Nanobody edits against Methanobrevibacter SRP19

The surface covered by this nanobody took in parts of the helices and neighbouring loops of its target, a signal recognition particle subunit of the SRP19/SEC65 family from Methanobrevibacter sp. The patch mixed basic and acidic side chains with glycines, leucines and a tryptophan. All structures and outcomes below came from computation, and none was measured in an experiment.

Target sequence: MITIWPQYLNKNLTLKEGRKIAKEDAVKDPTLSDVERAVKRLGLKHSVQKEVSYPGKWYEKSGRILVEWEGTKLELIREVSSEIKQMRN

Starting nanobody: QVQLVESGGGLVQAGGSLRLSCGASGTTSAIRIMGWYRQASGKQRELVASIYITGLILYADSVKGRFTISRDNAKNTVYLQMNSLKPEDTAVYYCKARTLLDDELYDYWGQGTQVTVSS

The two are predicted to dock like this:
């Protein structure tokens, strides 16, 4: 299980604040629901943890998604971000 | 409901090649992932390669550079080209499809095809 936080793909955050991918690949202010829907559309088994905060207290109780994934964490973050972009078009 | 039919297995000498095919029928428009798994005698089933509806492809480290997964959407068929085969590739190979329908994930498996690689 790999943990995905909405902060990982947030264009409006710096790398220090938790973004894990380039701004060009990121999306503006993704919600937990955006991440869950993207993960589901990719066909990935997952669970939602709504009552948890990203480390460092930058965002209280943003929640996170635990994902069954067989690739690298960075590949997953990019795929989720790309899927959210498609959902918003 | 998805049905999967594998073909292309058999006996091959080490260093040889085989091409597996998996034809899908039924509600194939709901498929999000197709892939190949294998199970050697006495071992757990393991991922070999998968292809996502997005075009993303993942390989197990043990087969990278030797195996190639591809998809023919017009035929609803996924292929596994297996080159440079080794005895440790000997296993039953299963096609798998995962669908998303009415917000639910469903897994479908083929019957499996035996691949035997002799030294």
């Amino acid at each position: 299980m790999i943990t995905i936080w909405p902060q990982y793909l947030n264009k409006n955050l710096t790398l220090k604040e938790g973004r894990k991918i380039a701004k060009e690949d990121a999306v503006k202010d993704p919600t937990l629901s955006d991440v869950e829907r993207a993960v589901k559309r990719l066909g990935l088994k997952h669970s939602v943890q709504k009552e948890v905060s990203y480390p460092g207290k930058w965002y209280e109780k943003s929640g996170r998604i635990l994902v069954e994934w067989e690739g690298t964490k960075l590949e997953l973050i990019r795929e989720v971000s790309s899927e959210i972009k498609q959902m918003r078009n | 409901q998805v049905q999967l039919v594998e073909s292309g297995g058999g006996l091959v000498q080490a260093g040889g090649s085989l091409r597996l095919s998996c034809g899908a029928s039924g509600t194939t428009s709901a498929i999000r992932i197709m892939g190949w798994y294998r199970q050697a005698s006495g071992k757990q089933r393991e991922l070999v390669a998968s292809i996502y509806i997005t075009g993303l492809i993942l390989y197990a480290d043990s087969v990278k550079g030797r195996f190639t997964i591809s998809r023919d959407n017009a035929k609803n068929t996924v292929y596994l080209q297996m080159n440079s085969l080794k005895p440790e590739d000997t296993a039953v190979y299963y096609c798998k499809a995962r669908t998303l329908l009415d917000d639910e994930l469903y897994d479908y498996w083929g019957q499996g095809t035996q691949v035997t690689v002799s030294s």

Residues are numbered sequentially along each chain, without an antibody numbering scheme. Each mutant was made from the running best, initially the starting nanobody, and compared with it.

Mutant 1. What T54F produced was weaker predicted binding to the target. Thr54, in the binder's CDR2, had only grazed the target's Leu42, Glu79 and Glu83. Phenylalanine rested against Leu42 and Glu79, but the binder's Leu58 lost its contact with the target's Trp69. A large nonpolar ring may have been a poor neighbour for the glutamates, or may have shifted the loop. The edit was not kept.

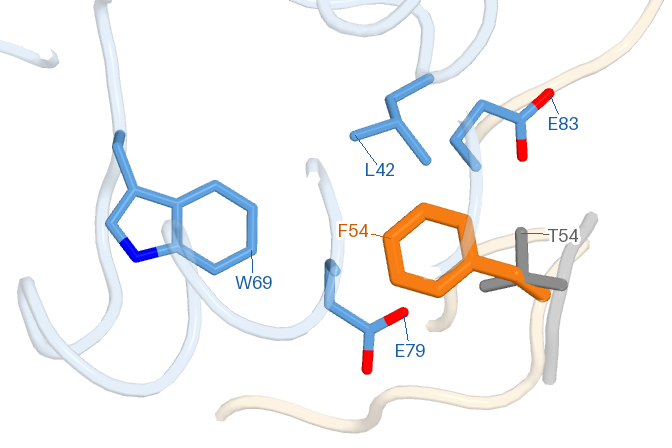
T54F beside the target's Leu42, Trp69, Glu79 and Glu83, with the old side chain in gray, the new one in orange and target residues in blue. Only one of the repeated predictions is pictured each time, with dashes for its possible hydrogen bonds; the text counts only contacts that most of the models share.

Mutant 2. According to the structural model, D103E left binding essentially unaffected. Asp103, in the binder's CDR3, formed a salt bridge with Lys40 on a target helix, and glutamate formed the same bridge. The long, flexible lysine could presumably meet a carboxylate at either length. The running best stayed as it was.

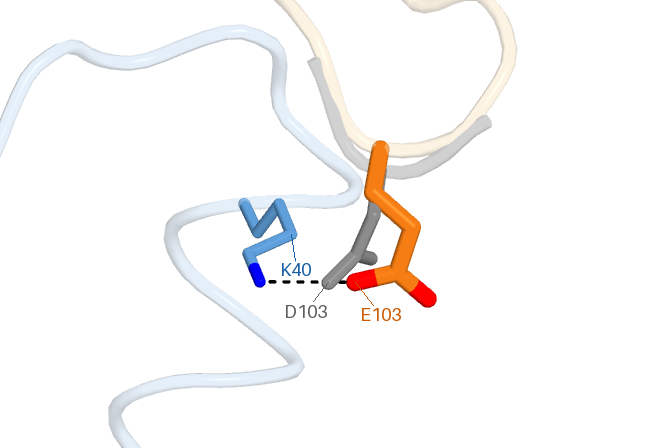
D103E with the target's Lys40.

Mutant 3. Predicted binding after L105D deteriorated sharply. Leu105, in the binder's CDR3, had lain against the target's Gly43, Leu44 and Lys45, and with aspartate the model could not place the binder reliably. Although the nearby lysine might seem to invite an acid, the leucine probably served as a nonpolar cover for this loop, a role that a short, charged group fills poorly. The edit was discarded.

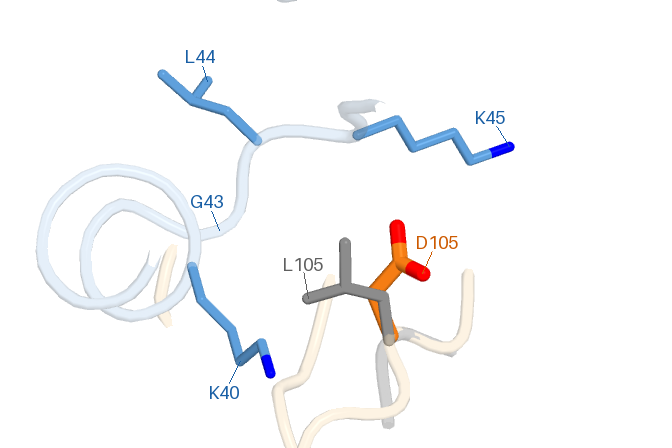
L105D laid onto the earlier design's pose, with the target's Lys40, Gly43, Leu44 and Lys45.

Mutant 4. What R32E produced in the model was much weaker binding. Arg32, in the binder's CDR1, had leaned on the target's Gly43, and the glutamate mutant had no dependable docked position. The arginine had made no salt bridge with the target, so its long side chain may have mattered for packing or for shaping the binder's loops. The edit changed both length and charge, and their effects could not be separated. Arg32 was retained.

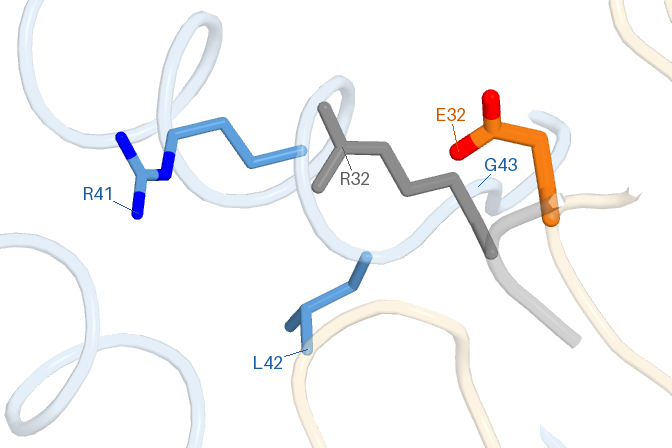
R32E near the target's Arg41, Leu42 and Gly43.

Mutant 5. According to the structural model, D103N made little difference to binding. The salt bridge from the binder's CDR3 to the target's Lys40 gave way to a hydrogen bond, with the asparagine also lying against that lysine. Together with D103E, this suggested that a polar partner for Lys40 was sufficient and a negative charge optional. The running best kept Asp103.

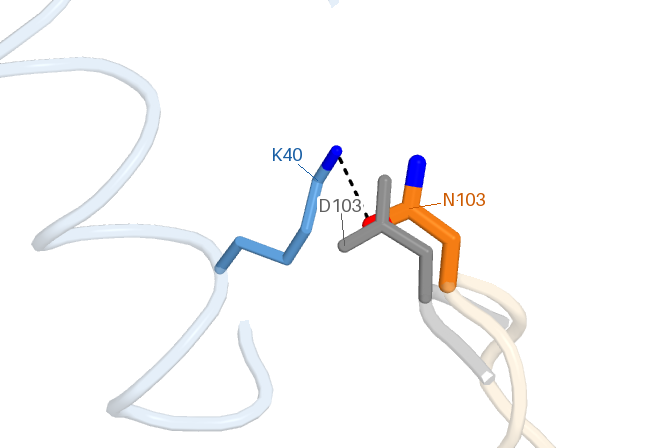
D103N with the target's Lys40.

Mutant 6. Predicted binding after L100T fell steeply. Leu100, in the binder's CDR3, had been in close contact with the target's Lys40, whereas threonine only brushed Lys40 and Gly43. The salt bridge between the binder's Asp107 and the target's Lys45 also disappeared. A lysine has a nonpolar stem below its charged tip, and threonine was probably too short and polar to cover it as leucine had. The edit was dropped.

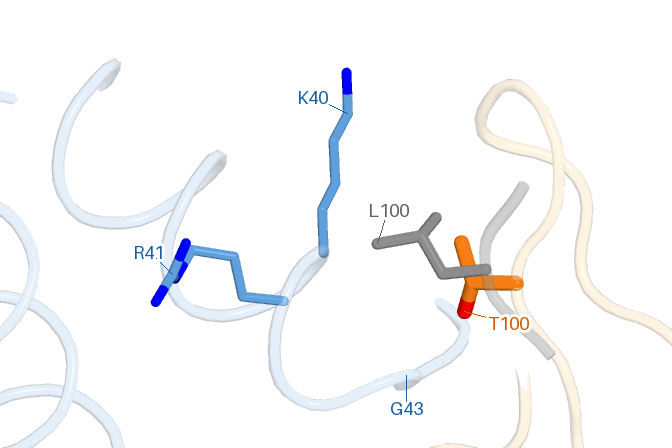
L100T near the target's Lys40, Arg41 and Gly43.

Mutant 7. What L100W produced was far weaker predicted binding. With tryptophan replacing the CDR3 leucine that had met the target's Lys40, the model found no convincing arrangement of the complex. Nonpolar character alone did not appear to be enough. Since the smaller threonine had also fared badly, the site probably called for a particular size and shape, which the broad, rigid indole did not match. Leu100 stayed.

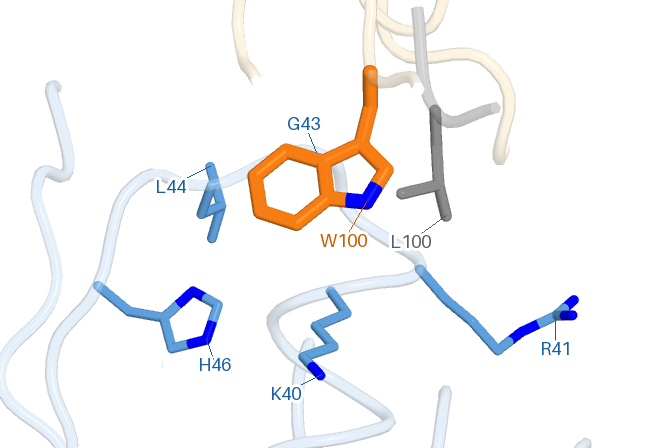
L100W among the target's Lys40, Arg41, Gly43, Leu44 and His46.

Mutant 8. According to the structural model, R98P greatly decreased binding. Arg98, in the binder's CDR3, had hydrogen-bonded to the backbone of the target's Gly43 and pressed against Gly43 and Lys45, despite sharing the lysine's positive charge. The proline mutant could not be docked with any certainty. Proline can neither donate that bond nor reach as far, and its ring may also have distorted the base of the loop. The edit was not adopted.

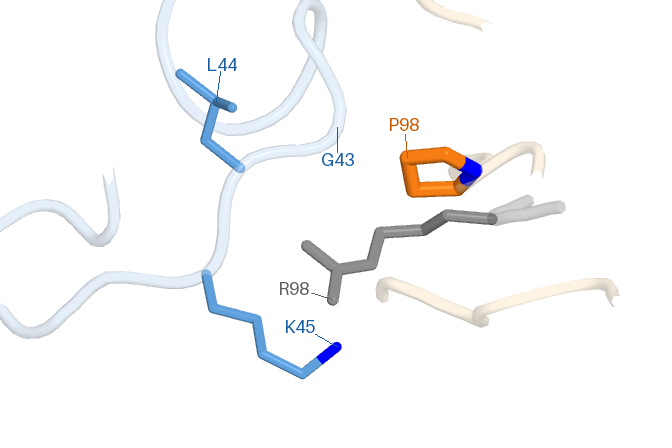
R98P beside the target's Gly43, Leu44 and Lys45.

Mutant 9. Predicted binding after I53R improved. Ile53, in the binder's CDR2, had made no consistent contact with the target. Arginine reached Glu83 on a target helix and formed a salt bridge, while also coming close to the like charge of the target's Arg41. The new ion pair apparently outweighed any repulsion, drawing an idle position into the interface. This mutant became the running best, and I53R was carried forward.

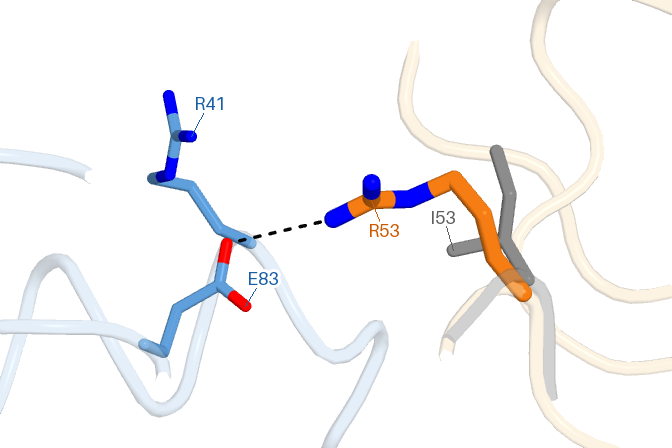
I53R with the target's Arg41 and Glu83.

Mutant 10. What I33L produced was weaker modelled binding. Ile33, in the binder's CDR1, had sat snugly against the target's Gly43, while leucine made only glancing contact with Leu42 and Gly43. The two side chains are isomers, but isoleucine branches closer to the backbone. That shape probably fitted better against a glycine, which has no side chain to reach back across a gap. The running best kept Ile33.

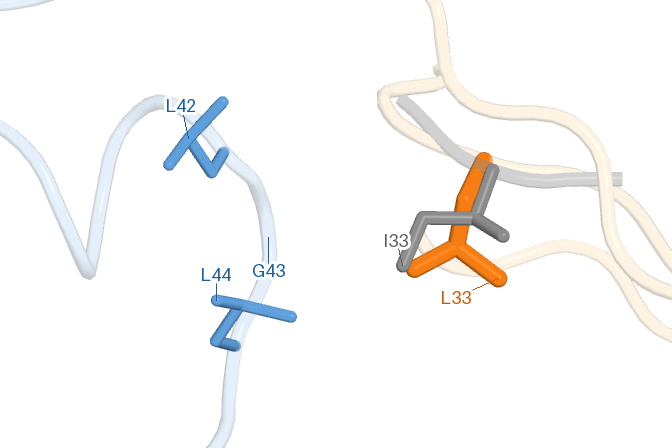
I33L beside the target's Leu42, Gly43 and Leu44.

Mutant 11. According to the structural model, L56M decreased binding. Leu56, in the binder's CDR2, had rested on the target's Trp69 and Glu79. Methionine kept both contacts and added the target's Glu75, so the contacts alone did not explain the decline. One possibility was that its slender, flexible chain cost more to hold still and gave the tryptophan a less solid partner. The edit was set aside.

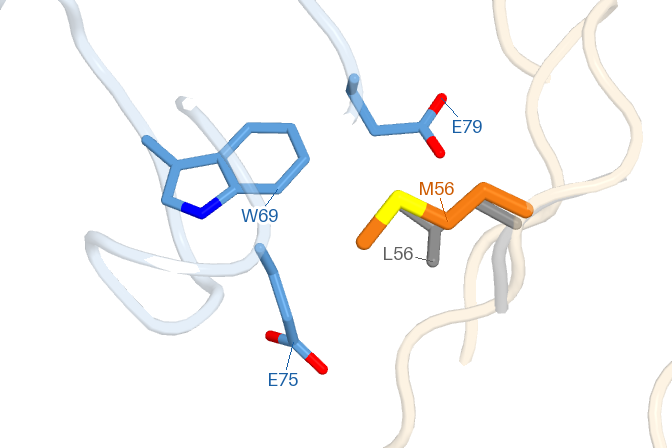
L56M with the target's Trp69, Glu75 and Glu79.

Mutant 12. Predicted binding after L105A deteriorated severely. In the running best, the binder's Leu105 covered the target's Gly43 and Lys45, and trimming it to alanine left the binder's placement uncertain. Alanine adds no charge, so the earlier result with L105D was unlikely to reflect charge alone. Loss of the leucine's nonpolar bulk could account for both. The edit was not kept.

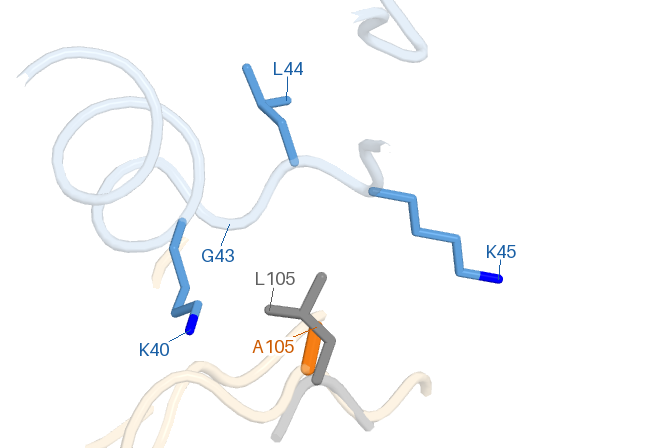
L105A laid onto the earlier design's pose, with the target's Lys40, Gly43, Leu44 and Lys45.

Mutant 13. What L100D produced in the model was much weaker binding. Unlike the CDR3 leucine it replaced, aspartate scarcely reached the target's Lys40, and it formed no salt bridge there. The binder's Tyr37 gained contact with the target's Glu70, but the binder's Thr54 lost a hydrogen bond to the target's Glu79, and its Leu58 parted from the target's Gly71. These distant changes suggested that the whole binder had shifted. As with threonine and tryptophan, leucine's fit seemed hard to replace, and Leu100 remained.

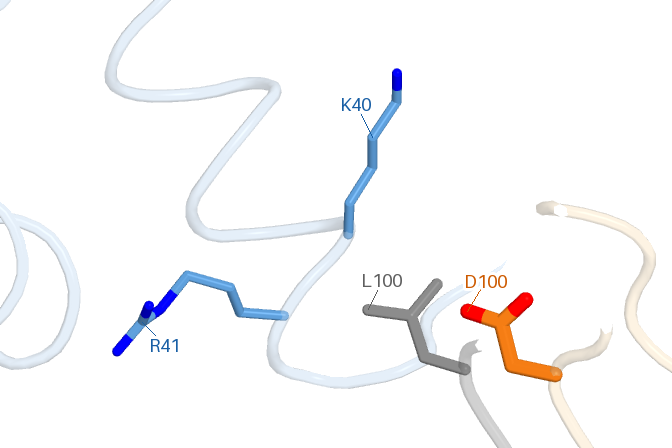
L100D near the target's Lys40 and Arg41.

Mutant 14. According to the structural model, L56F increased binding. Phenylalanine kept the CDR2 leucine's contacts with the target's Trp69 and Glu79 and added Glu75, although the binder's Leu58 no longer met Trp69. Methionine had touched the same target residues and fared worse, so reaching Glu75 was not sufficient. A flat, rigid ring probably fitted better against the tryptophan and the glutamate stems. This mutant, carrying I53R+L56F, became the running best.

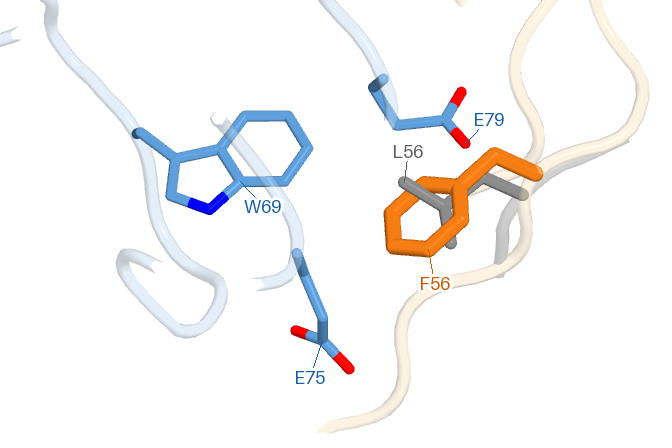
L56F with the target's Trp69, Glu75 and Glu79.

Mutant 15. Predicted binding after Y52L remained comparable. Tyr52, in the binder's CDR2, had touched the target's Leu44 and Trp69, and leucine kept only Trp69. The binder's Leu58 traded the target's Glu70 and Gly71 for Trp69, and the binder's Asp107 regained its salt bridge with the target's Lys45. Gains and losses seemed to cancel, suggesting that an aromatic ring was not essential here. The running best retained Tyr52.

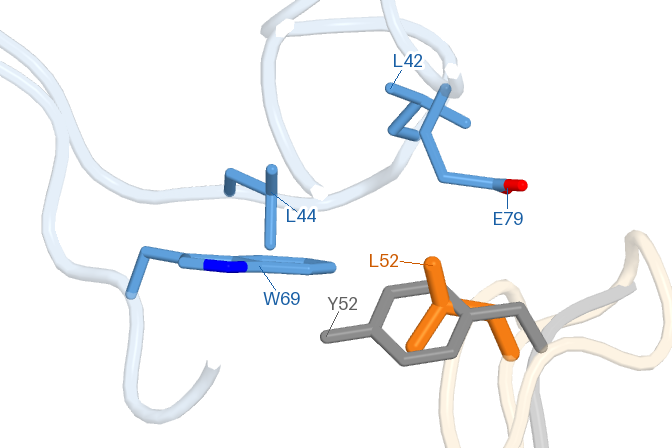
Y52L among the target's Leu42, Leu44, Trp69 and Glu79.

Mutant 16. What L105S produced was far weaker predicted binding. Once serine replaced the CDR3 leucine lying over the target's Gly43 and Lys45, the model gave no trustworthy complex. An acid, a small nonpolar residue and a small polar one had now given the same result, which pointed to a need for a sizeable hydrophobic side chain. Leu105 was retained.

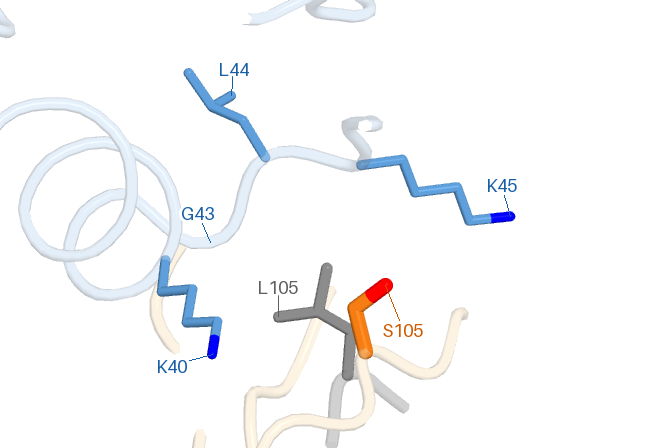
L105S near the target's Lys40, Gly43, Leu44 and Lys45.

Mutant 17. According to the structural model, R98Q strongly decreased binding. Glutamine preserved the hydrogen bond from the binder's CDR3 to the backbone of the target's Gly43 and removed the like charge beside the target's Lys45. However, it lost the arginine's close packing against both residues. The hydrogen bond alone was apparently insufficient, and the reach and bulk of arginine, which proline also lacked, probably mattered more than its unfavourable charge. The edit was not adopted.

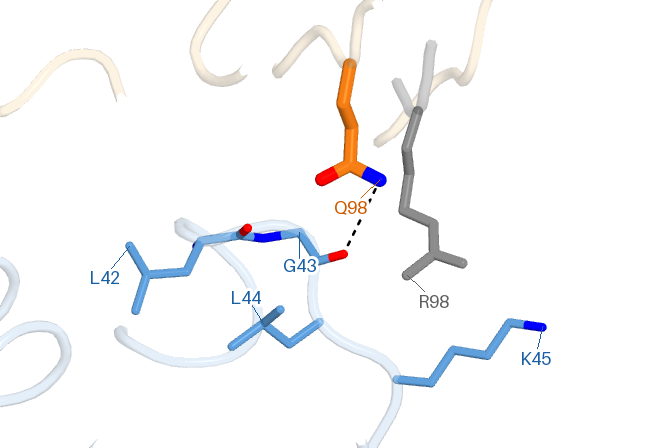
R98Q beside the target's Leu42, Gly43, Leu44 and Lys45.

The best design overall was mutant 14, carrying I53R+L56F. Its predicted binding was far better than that of the starting nanobody, and its interface was modelled with confidence.

Final nanobody: QVQLVESGGGLVQAGGSLRLSCGASGTTSAIRIMGWYRQASGKQRELVASIYRTGFILYADSVKGRFTISRDNAKNTVYLQMNSLKPEDTAVYYCKARTLLDDELYDYWGQGTQVTVSS

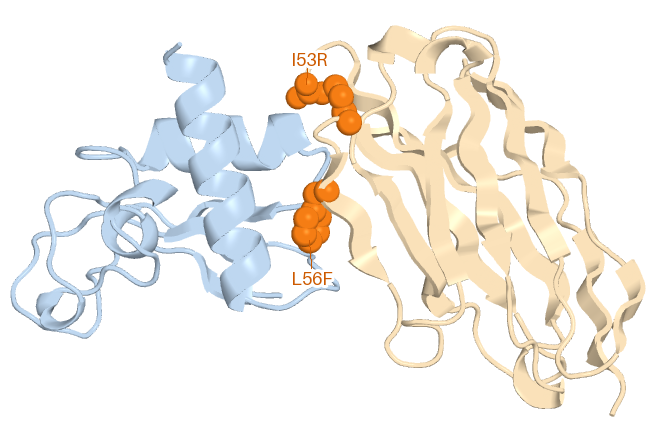
The whole final complex, with the target in pale blue, the binder in pale orange and the side chains changed by I53R+L56F as orange spheres.

Against this target, the predictions favoured a close fit around the stretch from Lys40 to Lys45. On the binder, this meant long arginines at 32 and 98 and a beta-branched isoleucine at 33, all against the target's Gly43, with Arg98 also bonding to its backbone. It also meant medium-sized hydrophobic leucines at 100 and 105, against the target's Lys40 and Lys45 respectively. Binder position 103 was more forgiving, accepting either an acid or an amide as a partner for Lys40.

Both predicted gains came from CDR2, where the models favoured arginine at 53 to pair with the target's Glu83 and phenylalanine at 56 against its Trp69, Glu75 and Glu79. Small, polar Thr54 was preferred to phenylalanine and hydrogen-bonded to the target's Glu79 in the final design, while position 52 accepted tyrosine or leucine beside Trp69. The binder's Leu47 and Leu58 completed the interface at the target's Glu70 and Gly71, but were not varied.

The predictions argued against shortening the binder side chains at 32, 98, 100 or 105, against tryptophan at 100, and against seemingly mild swaps to leucine at 33 or methionine at 56. They also argued against trading packing for charge: although the target's Lys40, Arg41 and Lys45 made this stretch basic, acids at binder positions 32, 100 and 105 each sharply weakened predicted binding.